The binder covers a patch made mostly of loops, edged by a few helix and strand residues, on an Escherichia coli protein of the phosphoadenosine phosphosulfate reductase family. The patch mixes aromatic side chains with exposed backbone, and the binder is a nanobody (VHH). All structures and binding effects here are computed, not measured.

Target sequence: MNSDFSAKKILTGEDVLCAAVHRIEWLFETFSSVCLSFSGGKDSTVLLHLAADVARRKKRRFSVLFIDWEAQYQCTIEHVQKMREMYRDVTDTFYWVALPLTTVNGVSQFQPEWICWEPGVEWVRQPPDDAITDMSYFPFYRYAMTFEEFVPAFSSWFAGNRCGVAILTGVRADESLNRFMGLVSQRKLRYADDKPWTTASPEGFYYTLYPLYDWKARDIWIYNARTRAIYNPLYDLMYRAGVPLRNMRVCEPFGPEQRKGLWLYHVLEP

Starting nanobody: QVQLVESGGGLVQAGGSLRLSCAASGSDISKLTTGWYRQAPGKQRELVAAIGSGGSTKYADSVKGRFTLSRDNAKNTVYLQMNSLKPEDTAVYYCNVFGGGDYWGQGTQVTVSS

Computed backbone of the complex, before any changes:
């Protein structure tokens, strides 16, 4: 391994962009079915832009999974709707999931878990008319299952009776120690030894792929600036409110990181 | 270089049995997804049975309960035991290994006469 590889990558942001584009080109050539896990955050939005551009060039289509937690910022919902419409030409199915799922309640020490979309209670907002709200839609679904249960079950269901299935995620190695250790683990089965951004599912019937694994947060923002890419405007609101860049997270509105930004939720979603 | 050699095909009467073998060289199939596909005349190739890198198996609905997939890691070989064969099982059967590449055998003909 060349010790200068990381330094060259840091100095030339285009190297990580070119590498990600090549990874996405390769994965469309290698996998017959592709689903992108989309959170509406900065990383998954860049991944969606890149995947859609490559899919258009290769005359391919892919599906998208978006899990709607009910207590999402309105600007995030609008961003997801905009992205769905913008890339309708390359999307097979946009799975907008608004089902009861259990998540961590970051605002109450007496109720550490929260069920979104709980039947019989007043919701903080309504799901889109075409969202998946029917609990029988997925045969694997169980009332109030956790995110950690839902995503693998969805991935296995999406794979169905096929091999050659890929689940794309915008996770980057530098987001946290846990994500770094998970990506660099030598115990993970890869599609090939030279593709550390590929991880076989435990059963081996689908792969989880990390095309942006070697990007830094600054590479995301350099990409957005250079290409004028559309991104979730929540980041602009958080910046104006003084939220440090490393604390800007949108995928778990009541998680530990969101406790520091809870006041912003009350301002934006009265 | 990965090579896959299928064997065990042939002509059989309806209700009969066949055992297909796929011997692999150049790759350790215990770490890869391996399985069997089939293609009948005028139809697209379809998955019959697969064993994942983790050892889990899946089967097409049309063959569940009749076909059994197994893997012998010491011989680097995958087997498909085909029981209660029907004329609609007539096809060329292909061994596939996925991971590090997408590798296919040459195919072996299975013909089930009524």
């Amino acid at each position: 391994m060349n010790s200068d590889f990381s330094a060259k990558k840091i100095l030339t942001g285009e190297d990580v962009l070119c590498a990600a584009v090549h990874r996405i080109e390769w994965l469309f050539e290698t996998f017959s079915s592709v689903c992108l896990s989309f959170s509406g955050g900065k990383d998954s939005t860049v991944l969606l832009h890149l995947a859609a551009d490559v899919a258009r060039r290769k005359k391919r289509r892919f599906s998208v999974l978006f899990i709607d937690w009910e207590a999402q910022y309105q600007c995030t919902i609008e961003h997801v709707q905009k992205m769905r419409e913008m890339y309708r030409d390359v999307t097979d199915t946009f799975y907008w999931v608004a089902l009861p799922l259990t998540t961590v309640n970051g605002v109450s020490q007496f109720q550490p878990e929260w069920i979104c979309w709980e039947p019989g209670v007043e919701w903080v907002r309504q799901p889109p008319d075409d969202a998946i709200t029917d609990m029988s839609y997925f045969p694997f679904y169980r009332y109030a299952m956790t995110f950690e249960e839902f995503v693998p079950a969805f991935s296995s269901w999406f794979a169905g009776n096929r091999c050659g299935v890929a689940i794309l995620t915008g996770v980057r190695a530098d987001e946290s120690l846990n994500r770094f250790m998970g990506l660099v683990s030598q115990r993970k089965l890869r599609y090939a030894d030279d593709k550390p951004w590929t991880t076989a599912s435990p059963e081996g019937f689908y792969y989880t792929l990390y095309p942006l694994y070697d990007w830094k947060a600054r590479d995301i923002w350099i990409y957005n600036a250079r290409t004028r890419a559309i991104y979730n405007p929540l980041y602009d609101l958080m910046y104006r409110a003084g939220v440090p860049l490393r604390n800007m997270r949108v995928c778990e509105p009541f998680g530990p990181e969101q406790r520091k930004g809870l006041w912003l939720y009350h301002v934006l979603e009265p | 270089q990965v090579q896959l050699v299928e064997s065990g095909g042939g002509l059989v009467q309806a209700g009969g049995s066949l055992r297909l073998s796929c011997a692999a060289s150049g790759s350790d199939i215990s770490k890869l997804t391996t399985g069997w596909y089939r293609q009948a005349p005028g139809k697209q190739r379809e998955l019959v049975a697969a064993i994942g890198s983790g050892g889990s198996t899946k089967y097409a609905d049309s063959v569940k309960g009749r076909f059994t997939l197994s893997r012998d890691n010491a011989k680097n070989t995958v087997y498909l035991q085909m029981n209660s064969l029907k004329p609609e099982d007539t096809a060329v059967y292909y061994c596939n290994v996925f991971g590090g590449g997408d590798y296919w055998g040459q195919g072996t003909q299975v013909t089930v006469s009524s």

Residues are numbered sequentially along each chain, not by an antibody scheme. In the starting model, the binder's CDR3 residue F98 nestles among target T30, F31, G164, Y191 and Y207, while binder G100 and G101 form backbone hydrogen bonds with target Y191. Binder T33, S56 and K58 gather around target F205, with T33 and K58 also hydrogen-bonding to the backbone of target G204 and G160, respectively. Framework residue L47 rests against target N161.

Every substitution is in the binder. Each candidate is built from and compared with the parent, meaning the best design at that point.

## Candidate 1: T57->M

T57->M is predicted to be about binding-neutral. This CDR2 threonine only grazes target F205, and methionine does the same. The longer, greasier side chain appears to find nothing more to hold, so the starting design remains the parent.

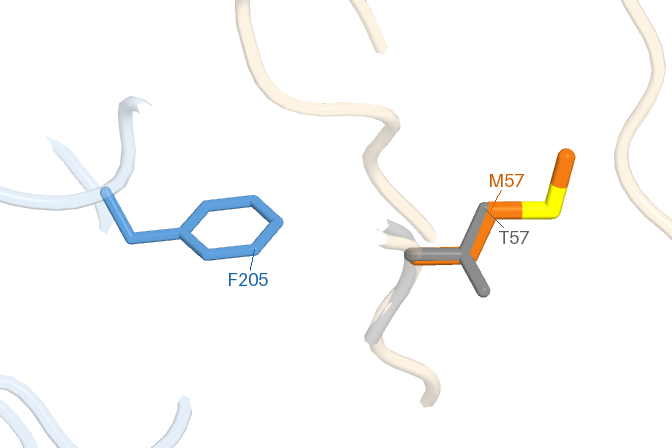
T57->M beside target F205, with the old side chain in gray, the new one in orange and target residues in blue. The close-ups each come from a single predicted structure, whose polar contacts are dashed; the text goes by what most predictions agree on, which may be fewer bonds.

## Candidate 2: G52->Q

If the binder takes on G52->Q, its engagement with the target will likely be severely impaired. G52 in CDR2 lies lightly against target E203, G204 and F205, whereas the glutamine variant cannot be placed reliably on the target. Glycine allows a close approach, and there may be too little room here for a long side chain.

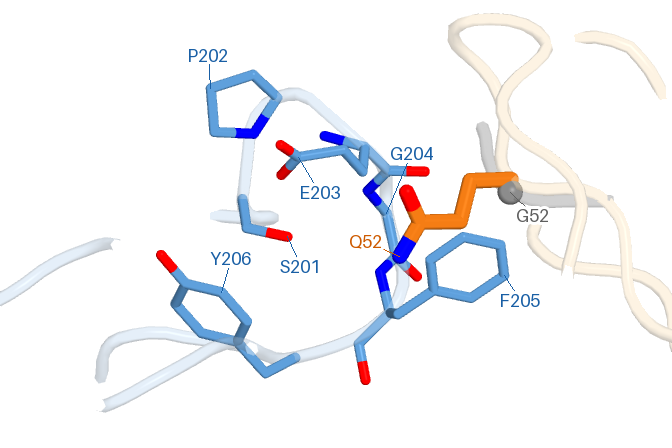
G52->Q near target E203, G204 and F205, with the variant laid onto the parent's pose.

## Candidate 3: T33->S, S53->Y, S56->K, F98->W

Against the target, T33->S, S53->Y, S56->K and F98->W together make for a worse predicted binder. No dependable pose emerges. Serine removes a methyl group from CDR1 beside target F205, tyrosine and lysine add bulk to CDR2, and tryptophan enlarges a CDR3 ring already surrounded by target residues. Any of these could disturb the fit, and their effects cannot be separated.

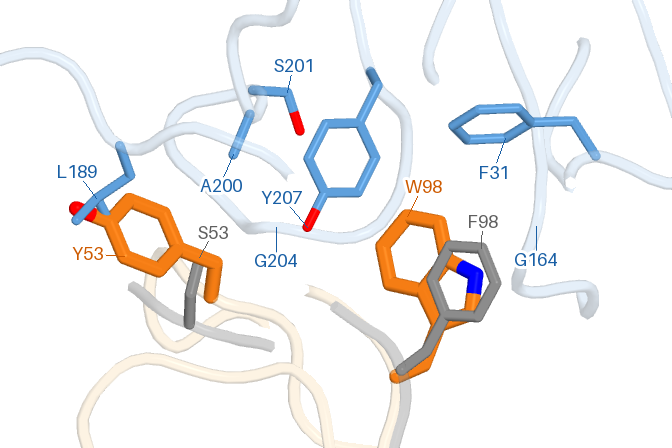
F98->W and S53->Y overlaid on the parent's pose, with target F31, G164, L189, S201 and Y207.

## Candidate 4: A50->W, S56->R, G99->W, G101->L

A50->W, S56->R, G99->W and G101->L versus the parent: much weaker in the prediction. In the parent, A50 in CDR2 skims target C163 and F205, S56 lies against target E203 and F205, and CDR3 glycines G99 and G101 sit by target Y191. All become large residues, and the model finds no convincing placement. Crowding is plausible, though it cannot be pinned on one position.

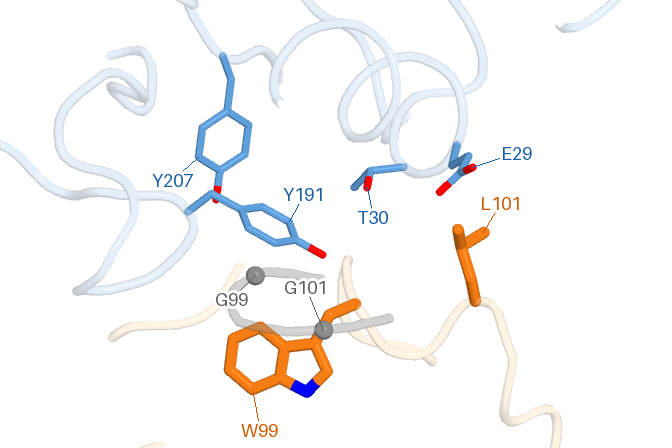
G99->W and G101->L laid onto the parent's pose near target T30, Y191 and Y207.

## Candidate 5: G52->L

G52->L is a large predicted loss for binding. Glycine's light contact with target E203, G204 and F205 gives way to an uncertain pose. Leucine is nonpolar and glutamine is polar, yet they fare alike, which suggests that size is the problem they share.

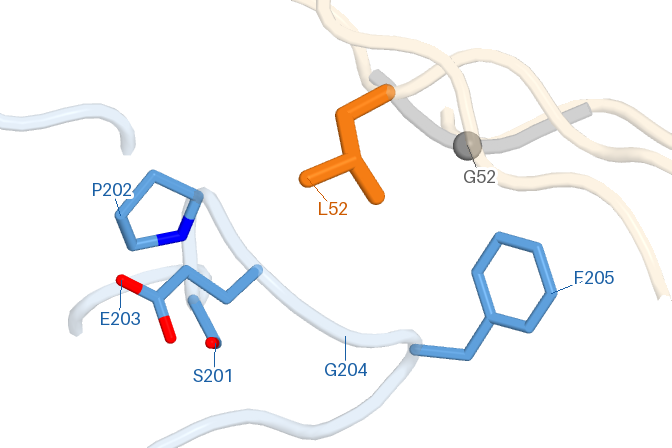
G52->L beside the target loop from S201 to F205.

## Candidate 6: S53->H

With S53->H, the binder's engagement with the target will likely be enhanced. The CDR2 serine makes only glancing contact with target L189, A200, S201, E203 and G204. Histidine settles against target L189 and P202 and hydrogen-bonds to the backbone of target S201. A flat ring with polar nitrogens seems well suited to this mix of nonpolar surface and exposed backbone. This candidate becomes the parent.

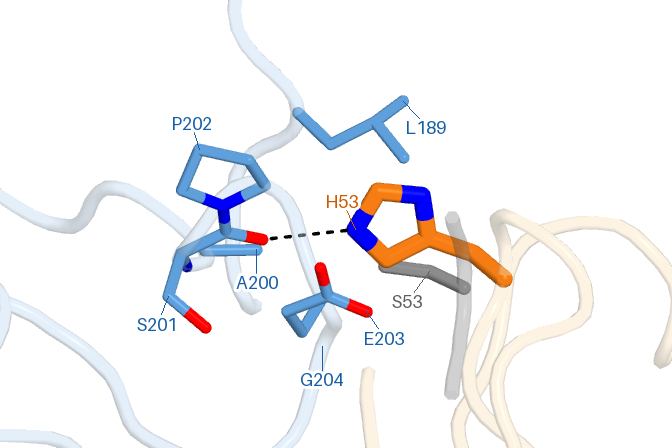
S53->H among target L189, S201, P202 and neighboring residues.

## Candidate 7: G52->S, G54->L, G55->R, D102->M

G52->S, G54->L, G55->R and D102->M together make for a better binder in the model. In CDR2, S52 turns a faint contact into a hydrogen bond with the backbone of target E203 and close contact with target G204 and F205. Serine is apparently small enough for this spot. L54 reaches target L189, E203 and G204, where glycine had no steady contact, while position 55 still has none as arginine. In CDR3, D102 only brushed target Y191, but M102 lies against target C163, a compatible nonpolar partner.

The neighbors adjust too. Framework Y37 now meets target C163, and binder S56 hydrogen-bonds to the backbone of target E203. Binder H53 gives up its contacts with target L189, S201 and P202 and rests on target G204 instead. No single substitution can claim the gain, and all four carry forward in the new parent.

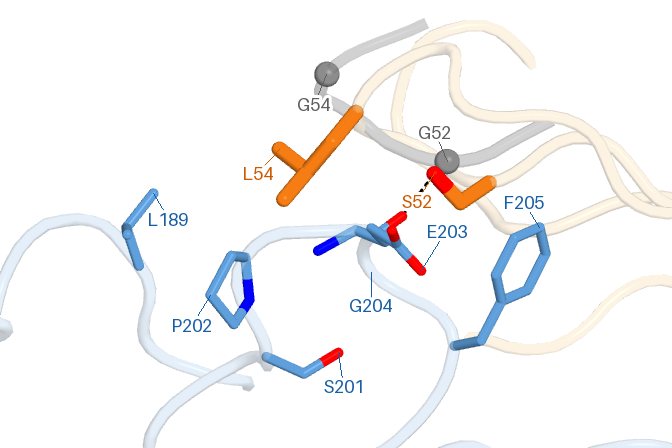
G52->S and G54->L with target L189, E203, G204 and F205.

## Candidate 8: S52->F, H53->I, L54->G, F98->Y

Set against the parent, S52->F, H53->I, L54->G and F98->Y give far weaker predicted binding. The variant has no trustworthy pose. The set removes the serine hydroxyl near target E203, replaces the ring resting on target G204, deletes the leucine that reaches target L189 and adds a hydroxyl to the central CDR3 ring. Bulk at binder position 52 is a suspect, given the earlier results, but is not isolated here.

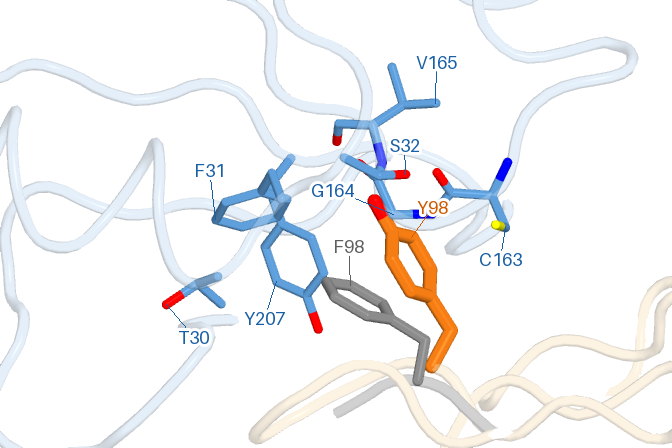
F98->Y overlaid on the parent's pose among target T30, F31, G164 and Y207.

## Candidate 9: M102->Q

M102->Q is computed to be a major loss for binding. Glutamine keeps methionine's contact with target C163 and even adds a hydrogen bond to target S32, so the contacts alone do not explain the drop. One possibility is that the site prefers a nonpolar side chain, since burying an amide costs favorable interactions with water that a new hydrogen bond may not repay.

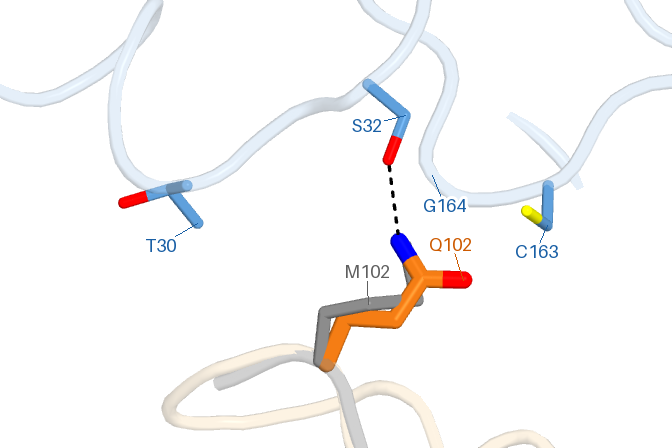
M102->Q beside target S32 and C163.

## Candidate 10: F98->S

If the binder takes on F98->S, its engagement will likely be greatly impaired. Phenylalanine fills the space among target T30, F31, G164, Y191 and Y207, and with serine the model no longer settles on a pose. A small polar group cannot replace that aromatic surface. Because this substitution stands alone, it is good evidence that F98 anchors the modelled interface.

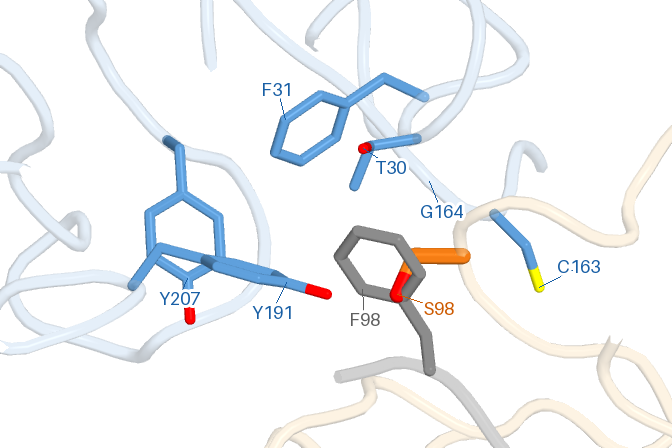
F98->S with target T30, F31, G164, Y191 and Y207.

## Candidate 11: S56->V

Against the target, S56->V is expected to make for a worse binder. Valine still touches target E203 and F205, but serine's hydrogen bond to the E203 backbone is gone. Binder K58 also loses a hydrogen bond to the backbone of target A159. The hydroxyl seems to be worth more here than extra nonpolar surface.

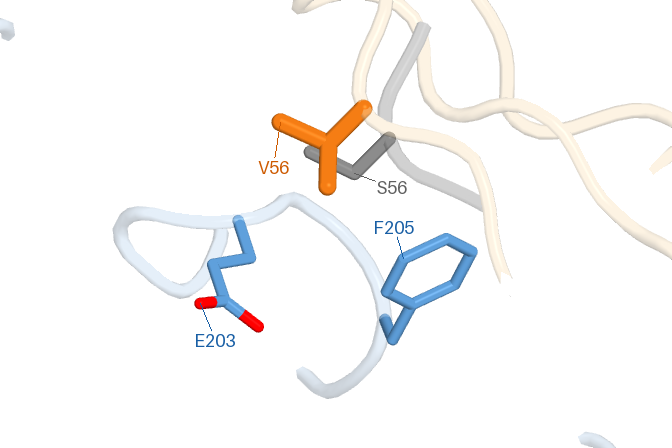
S56->V beside target E203 and F205.

## Candidate 12: G101->F

G101->F versus the parent: much weaker, as modelled. G101 forms a backbone hydrogen bond with target Y191, and the phenylalanine variant cannot be positioned with confidence. The ring may collide with its surroundings, or CDR3 may need a backbone shape that glycine adopts most easily.

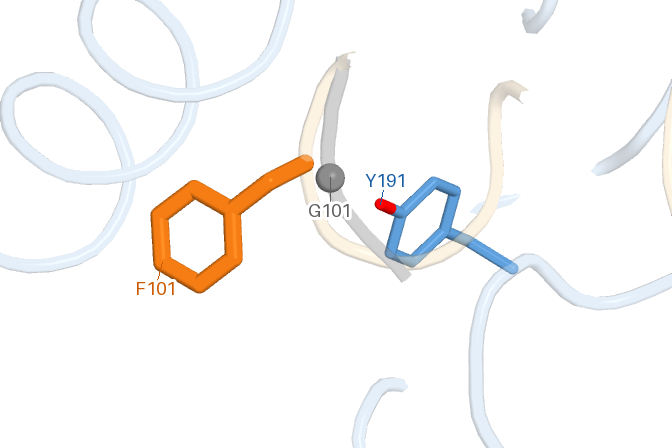
G101->F next to target Y191.

## Candidate 13: F98->M, G99->A, G100->N, G101->I

The combination of F98->M, G99->A, G100->N and G101->I is a large predicted loss for binding. It swaps the anchoring ring for a flexible chain and replaces the whole glycine run, whose backbone hydrogen-bonds to target Y191. No reliable pose results. This agrees with the single substitutions at binder positions 98 and 101, but says little about 99 or 100 individually.

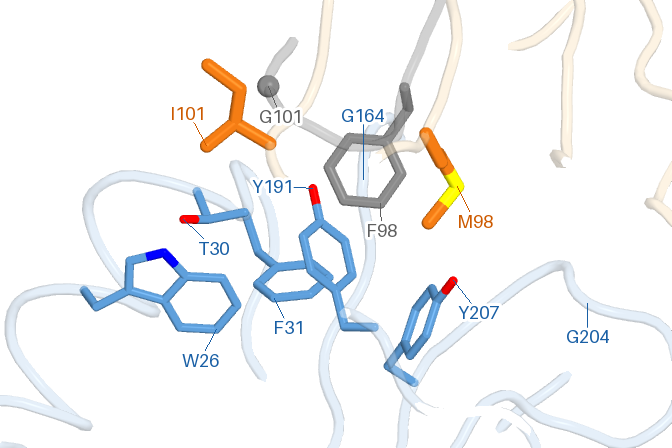
F98->M and G101->I with target T30, F31, Y191 and Y207.

## Candidate 14: T33->E, S52->F, N96->F, F98->R

With T33->E, S52->F, N96->F and F98->R, engagement will likely be heavily impaired. The binder adopts a different pose. Its F52 leaves the target's E203 loop and takes over the site F98 occupied, among target T30, F31, G164, Y191 and Y207, also touching target C163. Binder R98 ends up against target S32, and position 33 moves from target F205 to C163. At CDR3 position 96, a faint contact with target C163 disappears. The site seems to attract a phenyl ring, but supplying one from another loop does not make up for the rest.

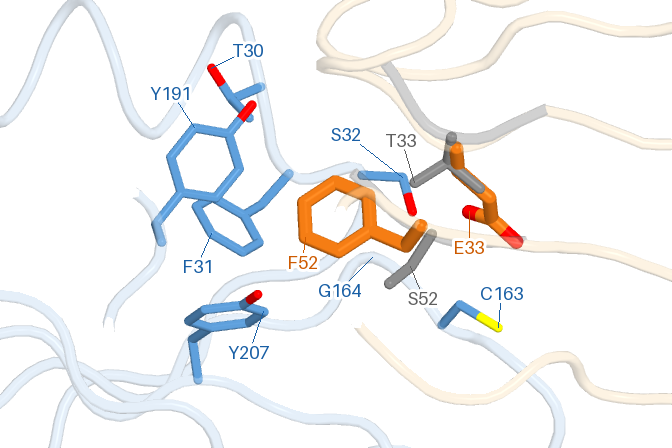
S52->F and T33->E near target F31, C163, Y191 and Y207, with the old binder laid onto the new pose.

## Candidate 15: A50->I, S52->A, T57->L, G99->A

A50->I, S52->A, T57->L and G99->A make for a much worse predicted binder. The pose becomes uncertain. Alanine at 52 lacks the hydroxyl that can bond to the target's E203 backbone, while the other substitutions add bulk at marginal contacts with target F205 (binder positions 50 and 57) and Y191 (binder position 99). Position 57 accepted methionine earlier, making it a less likely cause, but the cause remains unresolved.

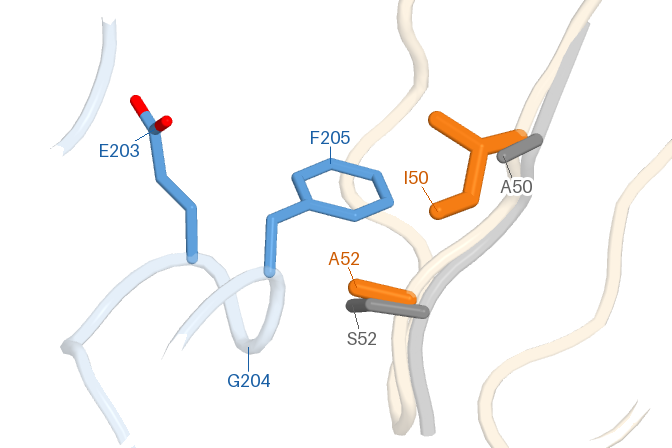
S52->A and A50->I laid onto the parent's pose beside target E203, G204 and F205.

## Candidate 16: S56->D

S56->D compared with the parent: far weaker in the prediction. Serine hydrogen-bonds to the backbone of target E203 and lies against E203 and F205, whereas aspartate yields no credible pose. Its carboxylate cannot act as a hydrogen-bond donor and may be repelled by the target glutamate. That would fit the milder decline with valine, which lacks the hydroxyl but adds no charge.

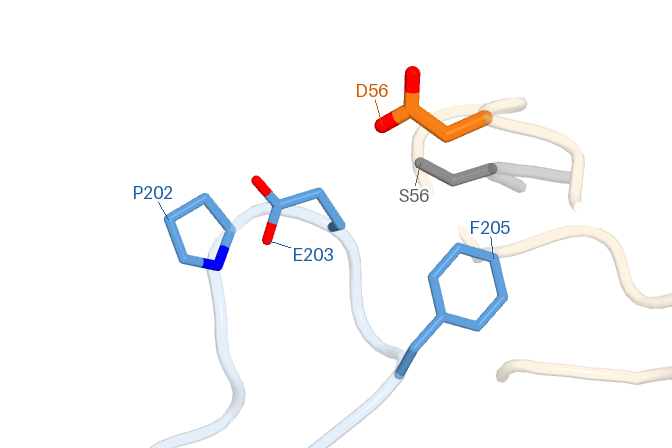
S56->D near target P202, E203 and F205.

## What this target wants from a binder

The best design overall is candidate 7, which carries G52->S, S53->H, G54->L, G55->R and D102->M. It is predicted to bind far better than the start, with moderate confidence in the modelled interface.

Final nanobody: QVQLVESGGGLVQAGGSLRLSCAASGSDISKLTTGWYRQAPGKQRELVAAISHLRSTKYADSVKGRFTLSRDNAKNTVYLQMNSLKPEDTAVYYCNVFGGGMYWGQGTQVTVSS

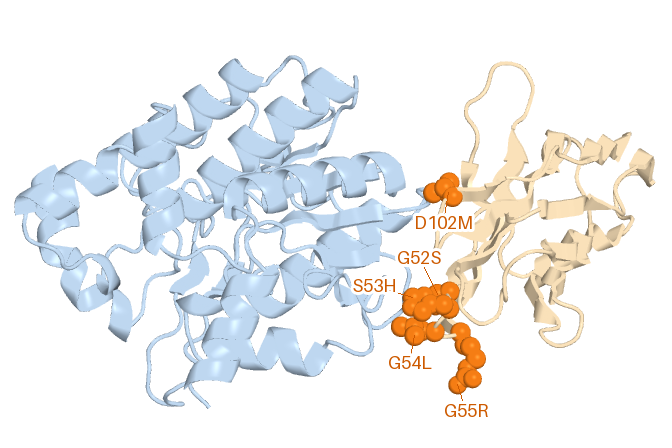
The whole final complex, with the target in pale blue, the binder in pale orange and side chains that differ from the start as orange spheres.

In CDR3, the predictions favor phenylalanine at 98 to fill the site lined by target F31, Y191 and Y207, followed by glycines whose backbone can reach target Y191. They favor nonpolar methionine over glutamine at 102, where it joins framework Y37 and W104 around target C163.

In CDR2, they favor small hydroxyl-bearing residues at 52 and 56, facing the backbone of target E203. Histidine at 53 helps on its own, although its contacts later shift, and leucine at 54 covers target L189 as part of a favorable group. Binder T33, L47 and K58 complete the interface around target F205, N161, A159 and G160. Binder position 57 tolerates methionine, and R55 has no evident contact role.

The predictions argue against large side chains at binder positions 52 and 101, shrinking F98 to serine, and trading the S56 hydroxyl for valine or, especially, a negative charge beside target E203.